# Substitutions in an antibody Fv against a MoaD/ThiS family protein

The target was a MoaD/ThiS family protein from Caldalkalibacillus.

Target sequence: MHIYLRAYGHLEHYLQQGEYAGDDQQWVKLKTDSLSIKSIIRSLGIPDQEVCFLVRNGEFMDWDEQVQEGDRIELIPPIEGG

Starting Fv, with the heavy (H:) and light (L:) chains each numbered sequentially: VH: QVQLQESGPGLVAPSQSLSITCTVSGFSLTNYQVNWVRQPPGKGLEWLGMIATSGKTYYNSALKSRLSISKDNSKSQVFLKMNSLHTDDTARYYCARVESIFLAYWGQGTTLTVSS VL: DIVLTQSPASLSASVGETVTITCRASGNIKGALAWYQQKQGKSPQLLVYYATLLADGVPSRFSGSGSGTQYSLKINSLQPDDFGSYYCQHKDNETGTFGGGTKLEIK

Predicted starting complex, target first:
């Protein structure tokens, strides 16, 4: 299964080595067997507390929601006090 | 280059219906939601609603009974319809694409005047 | 339904001054807030999203801050091009409420 990831702020560091894809080459294409966004984020070495919002296909996503083939997922850092 | 362009009738009589088309380019409507916003002359911005990538729609609760948003992904077009127009619906109407969830790319807007 | 209250409704300032505009939410919005600038006769432009992230091409003299129900946009060293109207917006998956706006005029 493939999904597309984009990160903001300091979280961009965790995606620097990825394969860039998508319409505007701003997305990192990830092959994964996991349906859990939490497991996917942890596999990238991102601590849970460094992600404040998850956005899936332009809508806020809860941490217990499952990903689907082709999903575009955005990772947003905390704004203040983490 | 991301672009949005609104096209509408300009002038409509009260009690009739509005139909505005937003034509987009530089991105796919399967990947980004589009929002509709209006601004009456000399007044602030009013959010009207949005259409998600899935085609699901959400509306300003005060206007929901009169609004309909739809899209044609293959034509790169989003449509706003509003029924039972009042003179208070006179405004500039914008479509906008999100960056994440916020409105980063706006059309130039199209003016609707509702007058007898 | 979240209601946003902007303060002040209008503000006069001189070039080179620093101003702060506030947006208060009726409930905790957890930083899901944006700021827009609208110059006379133009479309709105995104300045800040997620309360603190600057949109591409926005000068660093703009900054957003806040948490919970209280948010601010600060503009350091006002330039002639900064005069116009400013709006805050809260978005969730079902709504996209704007504040009432703040008109920033040259003194």
């Amino acid at each position: 299964m493939h999904i597309y990831l984009r990160a903001y702020g300091h979280l961009e560091h965790y995606l620097q080595q990825g394969e860039y894809a998508g319409d505007d080459q701003q997305w990192v294409k990830l092959k994964t067997d996991s349906l859990s966004i939490k497991s996917i984020i942890r596999s990238l070495g991102i601590p849970d507390q460094e992600v404040c919002f998850l956005v899936r296909n332009g809508e806020f996503m809860d941490w217990d929601e499952q990903v689907q083939e082709g999903d575009r997922i955005e990772l947003i850092p905390p704004i203040e006090g983490g | 280059q991301v672009q949005l362009q609104e096209s509408g009738p300009g002038l409509v009589a009260p009690s009739q219906s509005l139909s505005i088309t937003c034509t987009v380019s530089g991105f796919s409507l399967t990947n980004y939601q589009v929002n509709w916003v209006r601004q009456p002359p000399g007044k602030g911005l009013e959010w009207l609603g949005m259409i998600a990538t899935s085609g699901k729609t959400y509306y300003n609760s005060a206007l929901k009974s009169r609004l309909s948003i739809s899209k044609d992904n293959s034509k790169s077009q989003v449509f706003l319809k509003m029924n039972s127009l009042h003179t208070d619906d006179t405004a500039r109407y914008y479509c906008a694409r999100v960056e994440s969830i916020f409105l980063a790319y706006w059309g130039q807007g199209t003016t609707l005047t509702v007058s007898s | 339904d979240i209601v946003l209250t902007q303060s002040p409704a209008s503000l006069s300032a001189s070039v080179g001054e620093t101003v702060t505009i506030t947006c208060r939410a009726s409930g905790n919005i957890k930083g899901a807030l944006a700021w827009y600038q609208q110059k006379q006769g133009k479309s709105p432009q995104l300045l800040v999203y997620y309360a603190t992230l600057l949109a591409d091409g926005v000068p660093s003299r703009f900054s957003g801050s806040g948490s919970g129900t209280q948010y601010s946009l600060k503009i350091n060293s006002l330039q002639p091009d900064d005069f116009g109207s400013y709006y805050c917006q809260h978005k969730d998956n079902e709504t996209g409420t704007f504040g009432g706006g703040t008109k920033l005029e040259i003194k």

All structures and effects on binding described here were predicted by computation, and none was measured in the laboratory.

## 1. L:Thr52 to Asn

Replacing L:Thr52 with Asn left predicted binding essentially unchanged from the starting design, which served as the first reference. This CDR-L2 residue lay against Ile79 in a loop of the target (target residues carry no prefix). Asparagine, another small polar residue, made the same contact. The substitution was not kept.

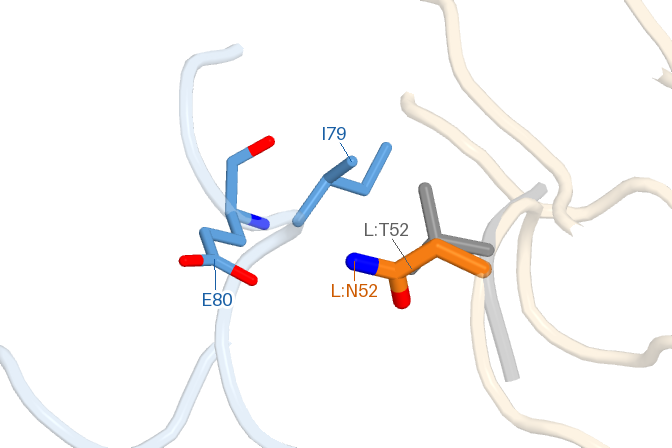
L:Thr52 to Asn near Ile79 and Glu80, with the old side chain in gray, the new one in orange and target residues in blue. Dashes in these pictures mark polar contacts in a single prediction; some don't hold up in repeat predictions, and the text doesn't count them.

## 2. H:Ser100 to Ala and L:Tyr49 to Phe

Changing H:Ser100 to Ala together with L:Tyr49 to Phe was predicted to be advantageous, and this design became the reference. Each substitution removed a hydroxyl group near Tyr8, on a target strand. In CDR-H3, serine had only grazed Tyr8 and its surroundings, whereas alanine rested against the ring and formed a hydrogen bond to Glu74 through its own backbone. At framework position L:49, phenylalanine preserved the contact with Tyr8.

Elsewhere, H:Tyr32 gained packing and a hydrogen bond with Trp27, H:Ile101 reached Glu59, and H:Gln33 lost its hydrogen bond to the Gly58 backbone. Less polar neighbors may have suited Tyr8, but this design could not separate the two substitutions.

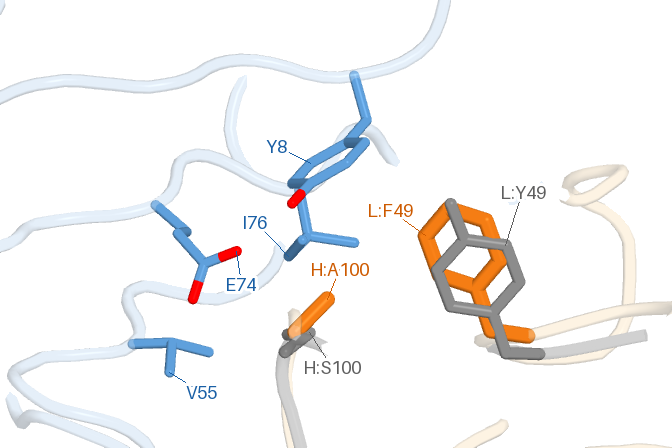
H:Ser100 to Ala and L:Tyr49 to Phe, shown with target residues Tyr8, Val55, Glu74 and Ile76.

## 3. H:Tyr32 to Asp

Predicted affinity decreased when H:Tyr32 in CDR-H1 became Asp, so the reference stood. Tyrosine had both leaned on Trp27 and hydrogen bonded to it, while the short aspartate found no stable partner. The contact between L:Thr52 and Ile79 also disappeared. Losing the aromatic ring was the likely cost, perhaps compounded by a negative charge near the target's Asp23 and Asp24.

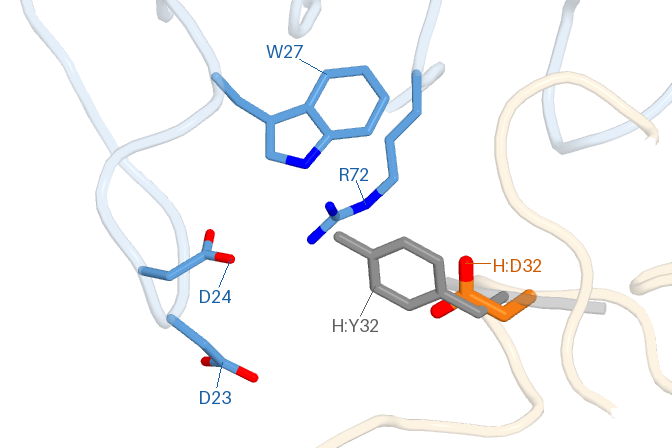
H:Tyr32 to Asp, with Asp23, Asp24, Trp27 and Arg72 of the target.

## 4. H:Glu99 to Asp

With H:Glu99 shortened to Asp, computed binding went up, and the substitution was carried forward. Glutamate in this CDR-H3 position had formed a salt bridge with Arg6 but also lay close to the negatively charged Glu74. Aspartate, one methylene shorter, kept the bridge without that close approach. Relief of repulsion plausibly explained the gain, even though H:Arg97 now sat near the like charge of Arg6.

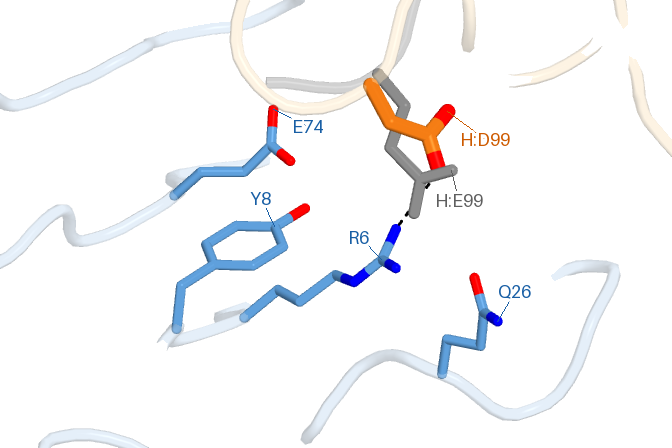
H:Glu99 to Asp among target residues Arg6, Tyr8, Gln26 and Glu74.

## 5. H:Asn31 to Thr and L:Asn93 to His

The combination of H:Asn31 to Thr and L:Asn93 to His was predicted to be severely damaging and was discarded. In CDR-H1, threonine still touched Arg72 and added contact with Trp27, but lacked the asparagine's hydrogen bond to Arg72. In CDR-L3, histidine retained contact with Glu59 while losing both the packing against Phe60 and the hydrogen bond to its backbone.

H:Gln33 regained its bond to the Gly58 backbone, evidently too little to compensate. The asparagine amides appeared to supply hydrogen bonds that their replacements could not reproduce, although either substitution might have caused most of the loss.

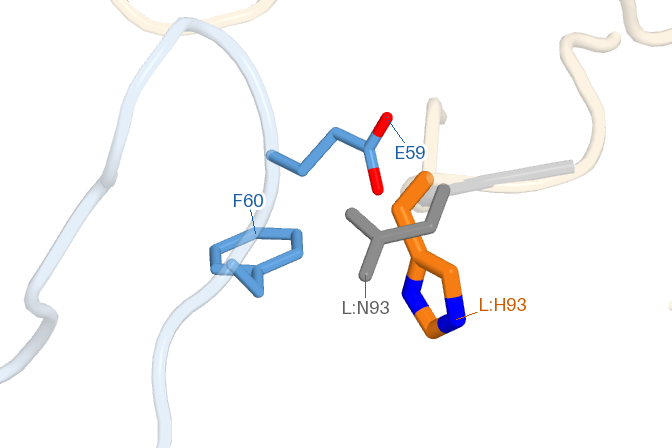
L:Asn93 to His beside the target's Glu59 and Phe60.

## 6. L:Leu53 to Tyr

The design carrying L:Leu53 to Tyr ranked lower than the reference and was dropped. Leucine in CDR-L2 had rested on Pro77, and tyrosine touched both Pro77 and Tyr8. In the heavy chain, however, H:Asn31 lost its hydrogen bond to Arg72, and H:Arg97 was no longer close to Arg6. These distant changes suggested that the bulky ring shifted the fit of the Fv, at a cost greater than the added contact was worth.

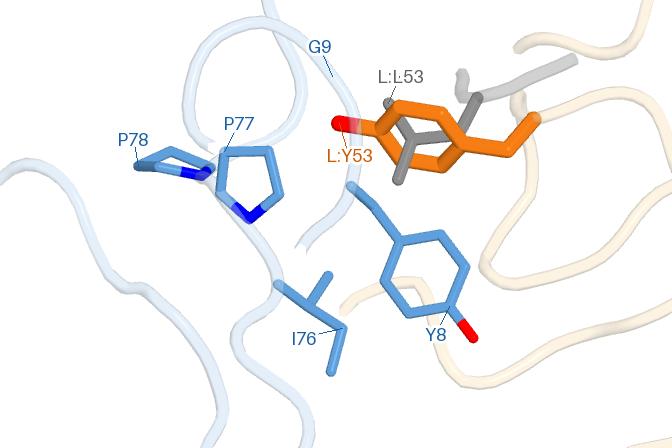
L:Leu53 to Tyr, shown with Tyr8, Gly9, Ile76, Pro77 and Pro78 of the target.

## 7. H:Ala100 to Met and L:Asn93 to Val

Predicted binding was reduced by H:Ala100 to Met combined with L:Asn93 to Val, and neither was kept. Despite its size, methionine only skimmed Arg6, Tyr8 and Glu74, and the backbone hydrogen bond to Glu74 was gone. Valine, whose side chain cannot hydrogen bond, lost the link to the Phe60 backbone and made only slight contact with that residue.

CDR-H1 contacts rearranged too. H:Asn31 now bonded to Arg72 through its backbone instead of its side chain, H:Tyr32 lost its bond to Trp27 and touched Arg72, and H:Gln33 bonded to Glu59. Methionine may have been too large for its site, but the blame could not be divided between the substitutions.

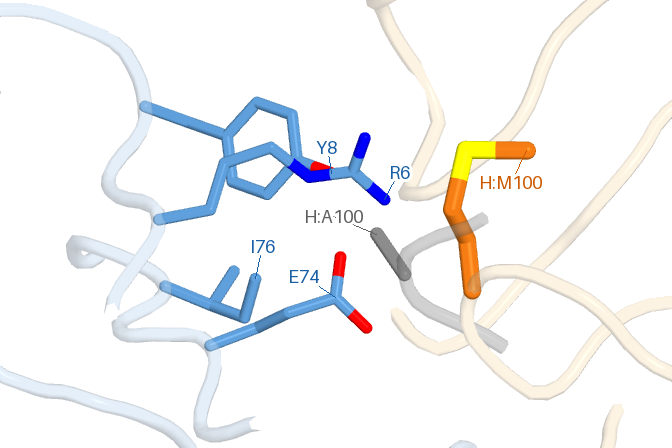
H:Ala100 to Met, with target residues Arg6, Tyr8, Glu74 and Ile76.

## 8. L:Ala32 to Val

Predicted affinity increased when L:Ala32 was replaced with Val, giving a new reference. Alanine in CDR-L1 had by now been making only marginal contact with Phe60. Valine, with two more methyl groups, settled against both Phe53 and Phe60. It probably filled spare room beside these aromatic rings, burying nonpolar surface while leaving the other contacts intact.

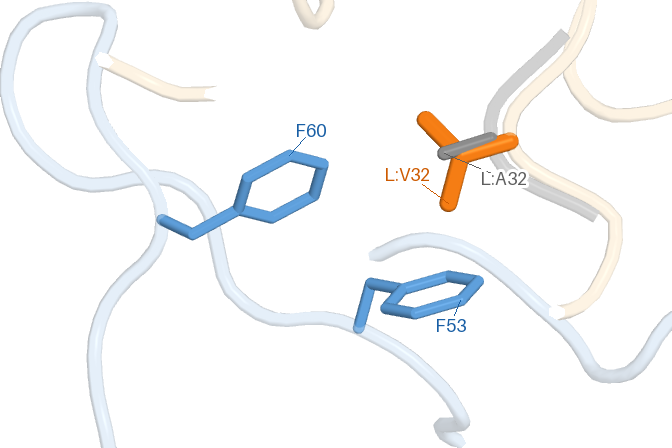
L:Ala32 to Val next to the target's Phe53 and Phe60.

## 9. H:Ser28 to Lys

H:Ser28 to Lys was predicted to be tolerated without clear benefit, and the reference was retained. Serine in CDR-H1 had just brushed Asp23. Lysine lay against that residue but formed no salt bridge, which may explain why introducing the opposite charge achieved so little.

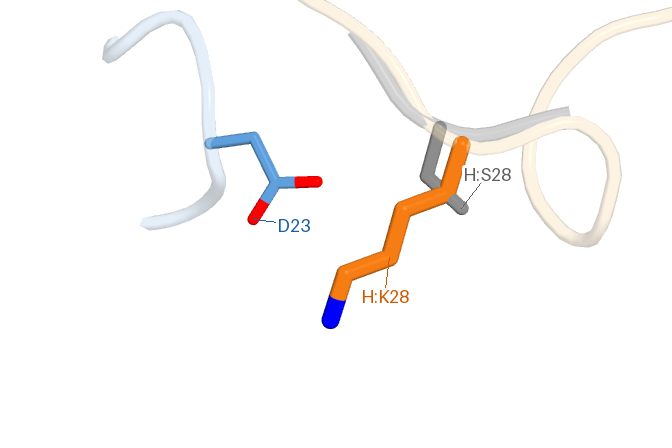
H:Ser28 to Lys near Asp23 of the target.

## 10. H:Ala100 to Ser

Computed binding went down when H:Ala100 was returned to Ser, so alanine stayed. Serine kept both the contact with Tyr8 and the backbone hydrogen bond to Glu74, and L:Tyr50 gained contact with Ile79. The contacts therefore did not explain the loss. One possibility was the cost of burying a hydroxyl without a good partner. The result suggested that alanine had contributed to the gain in design 2, while L:Phe49 remained untested on its own.

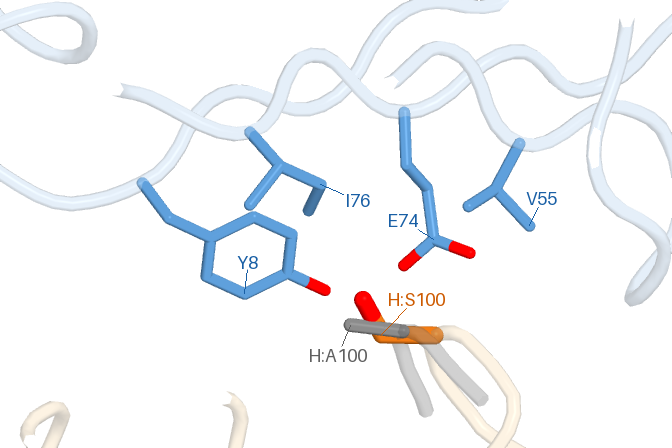
H:Ala100 to Ser among target residues Tyr8, Val55, Glu74 and Ile76.

## 11. L:Leu53 to Met

Exchanging L:Leu53 for Met left predicted binding about the same, and leucine was kept. Methionine maintained the contact with Pro77, while L:Tyr50 picked up contact with Ile79. A flexible nonpolar chain of roughly leucine's size apparently fitted where the larger tyrosine had been unfavorable.

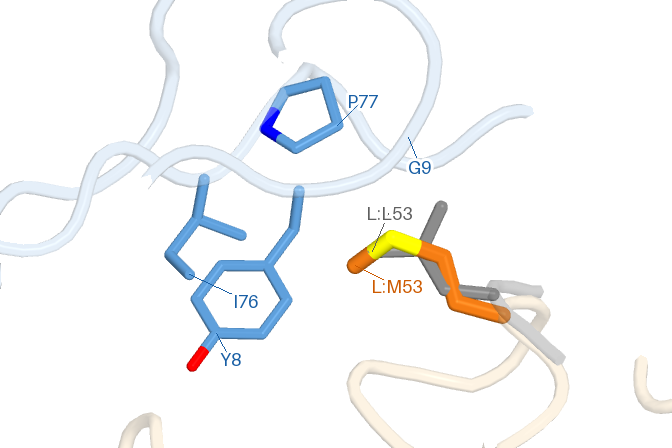
L:Leu53 to Met, with the target's Tyr8, Gly9, Ile76 and Pro77.

## 12. H:Ser28 to Gln

The design with H:Ser28 to Gln ranked level with the reference and did not replace it. The residue gained a hydrogen bond to Asp23, but through its backbone rather than its new amide. Since serine, lysine and glutamine all fared alike, the side chain here seemed to matter little.

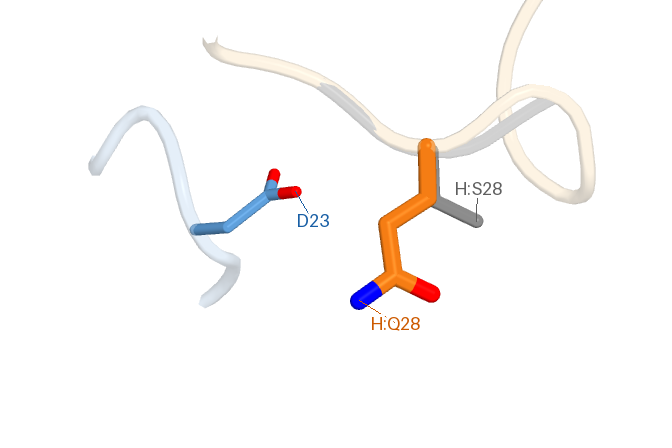
H:Ser28 to Gln beside target residue Asp23.

## 13. H:Arg97 to Lys and L:Leu53 to Ile

Pairing H:Arg97 to Lys with L:Leu53 to Ile was predicted to be damaging, and both were rejected. In the reference, the CDR-H3 arginine formed a salt bridge with Asp24 while lying near Arg6. Lysine kept the positive charge but made no lasting contact with the target, perhaps because it lacked arginine's reach and broad guanidinium group. Isoleucine still rested on Pro77. The lost salt bridge was the more visible cause, though a penalty from isoleucine's branched shape could not be excluded.

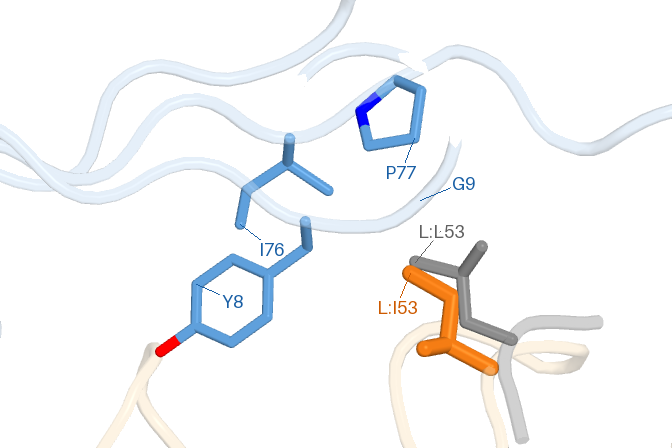
L:Leu53 to Ile, shown with target residues Tyr8, Gly9, Ile76 and Pro77.

## 14. H:Ile101 to Met

Predicted affinity held steady when H:Ile101 became Met, and the reference remained in place. Both side chains extended from CDR-H3 to Val55, Glu59 and Phe60. This largely nonpolar patch appeared to accept a branched or an unbranched hydrophobic residue of similar size.

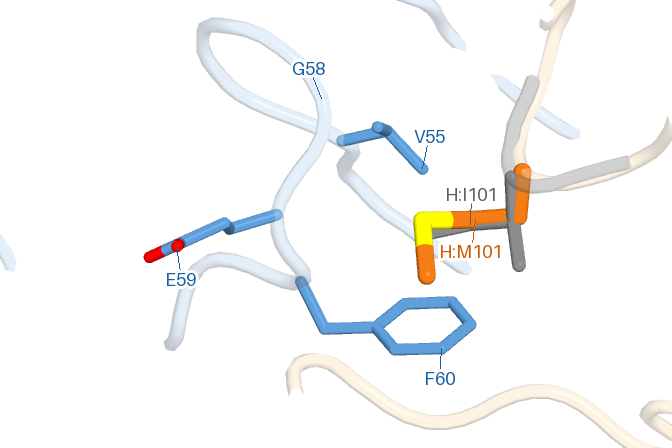
H:Ile101 to Met, with Val55, Gly58, Glu59 and Phe60 of the target.

## 15. H:Tyr105 to Arg

Replacing H:Tyr105 with Arg had no appreciable effect on computed binding and was not carried forward. Tyrosine at the end of CDR-H3 had only glanced off Gln26, and arginine made no persistent contact. The position probably lay too far toward the edge of the interface for either ring or charge to count.

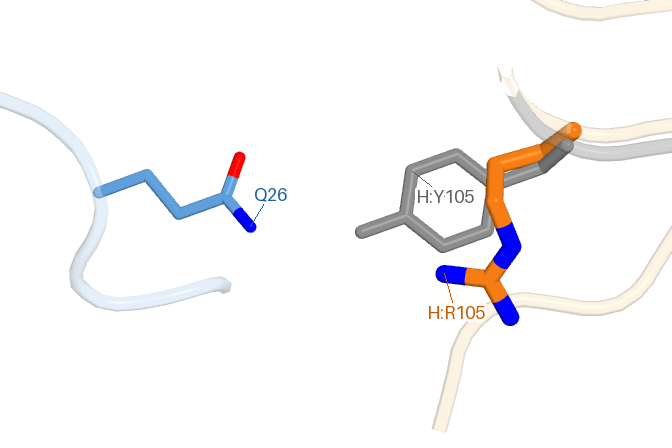
H:Tyr105 to Arg near the target's Gln26.

## 16. L:Thr52 to Asn

Made on the current reference, L:Thr52 to Asn again left predicted binding unchanged and was not adopted. Threonine was now only loosely touching Ile79 and Glu80, whereas asparagine lay against Ile79 and hydrogen bonded to its backbone. That bond may simply have replaced one to water, yielding little net gain.

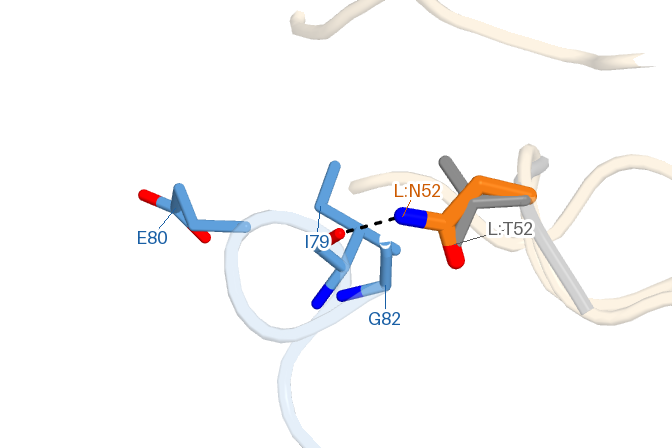
L:Thr52 to Asn, with target residues Ile79, Glu80 and Gly82.

## The resulting design

Design 8 was the best overall. It ranked far higher than the starting Fv, and its interface was predicted with confidence. It carried H:Glu99 to Asp, H:Ser100 to Ala, L:Ala32 to Val and L:Tyr49 to Phe.

Final sequence: VH: QVQLQESGPGLVAPSQSLSITCTVSGFSLTNYQVNWVRQPPGKGLEWLGMIATSGKTYYNSALKSRLSISKDNSKSQVFLKMNSLHTDDTARYYCARVDAIFLAYWGQGTTLTVSS VL: DIVLTQSPASLSASVGETVTITCRASGNIKGVLAWYQQKQGKSPQLLVFYATLLADGVPSRFSGSGSGTQYSLKINSLQPDDFGSYYCQHKDNETGTFGGGTKLEIK

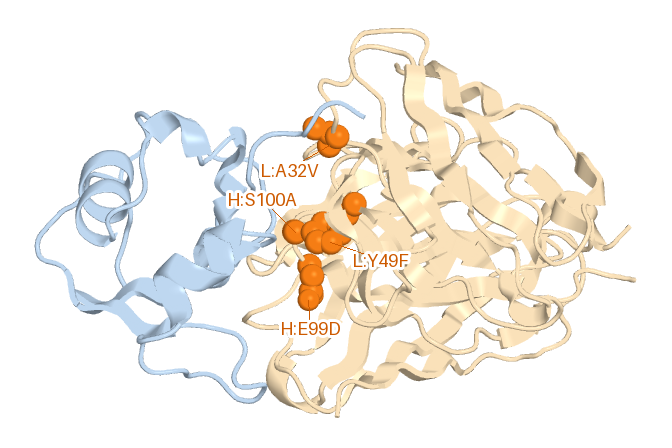
The whole final complex, with the target in pale blue, the binder in pale orange and side chains that differ from the start as orange spheres.

## What the predictions favored

The predictions favored closely fitted nonpolar side chains over the target's hydrophobic surface. L:Val32 and L:Tyr50 covered Phe53 and Phe60, with L:Tyr50 also reaching Ile76. Isoleucine or methionine served at H:101 against Val55 and Phe60, as did leucine or methionine at L:53 against Pro77. Beside Tyr8 and L:Phe49, position H:100 did best with a small, nonpolar alanine.

Among polar contacts, they favored a short acid at H:99, pairing with Arg6 while clearing Glu74, and a tyrosine at H:32, engaging Trp27 and Asp24. H:Asn31 at Arg72, L:Asn93 at the Phe60 backbone and H:Arg97 at Asp24 also appeared worth preserving, although each was replaced only alongside another substitution.

The changes to avoid were aspartate at H:32, a bulky ring at L:53, serine and possibly methionine at H:100, and replacements that broke those hydrogen bonds and salt bridges. The substitutions tried at H:28, H:105 and L:52 brought no predicted benefit, even where they added a contact.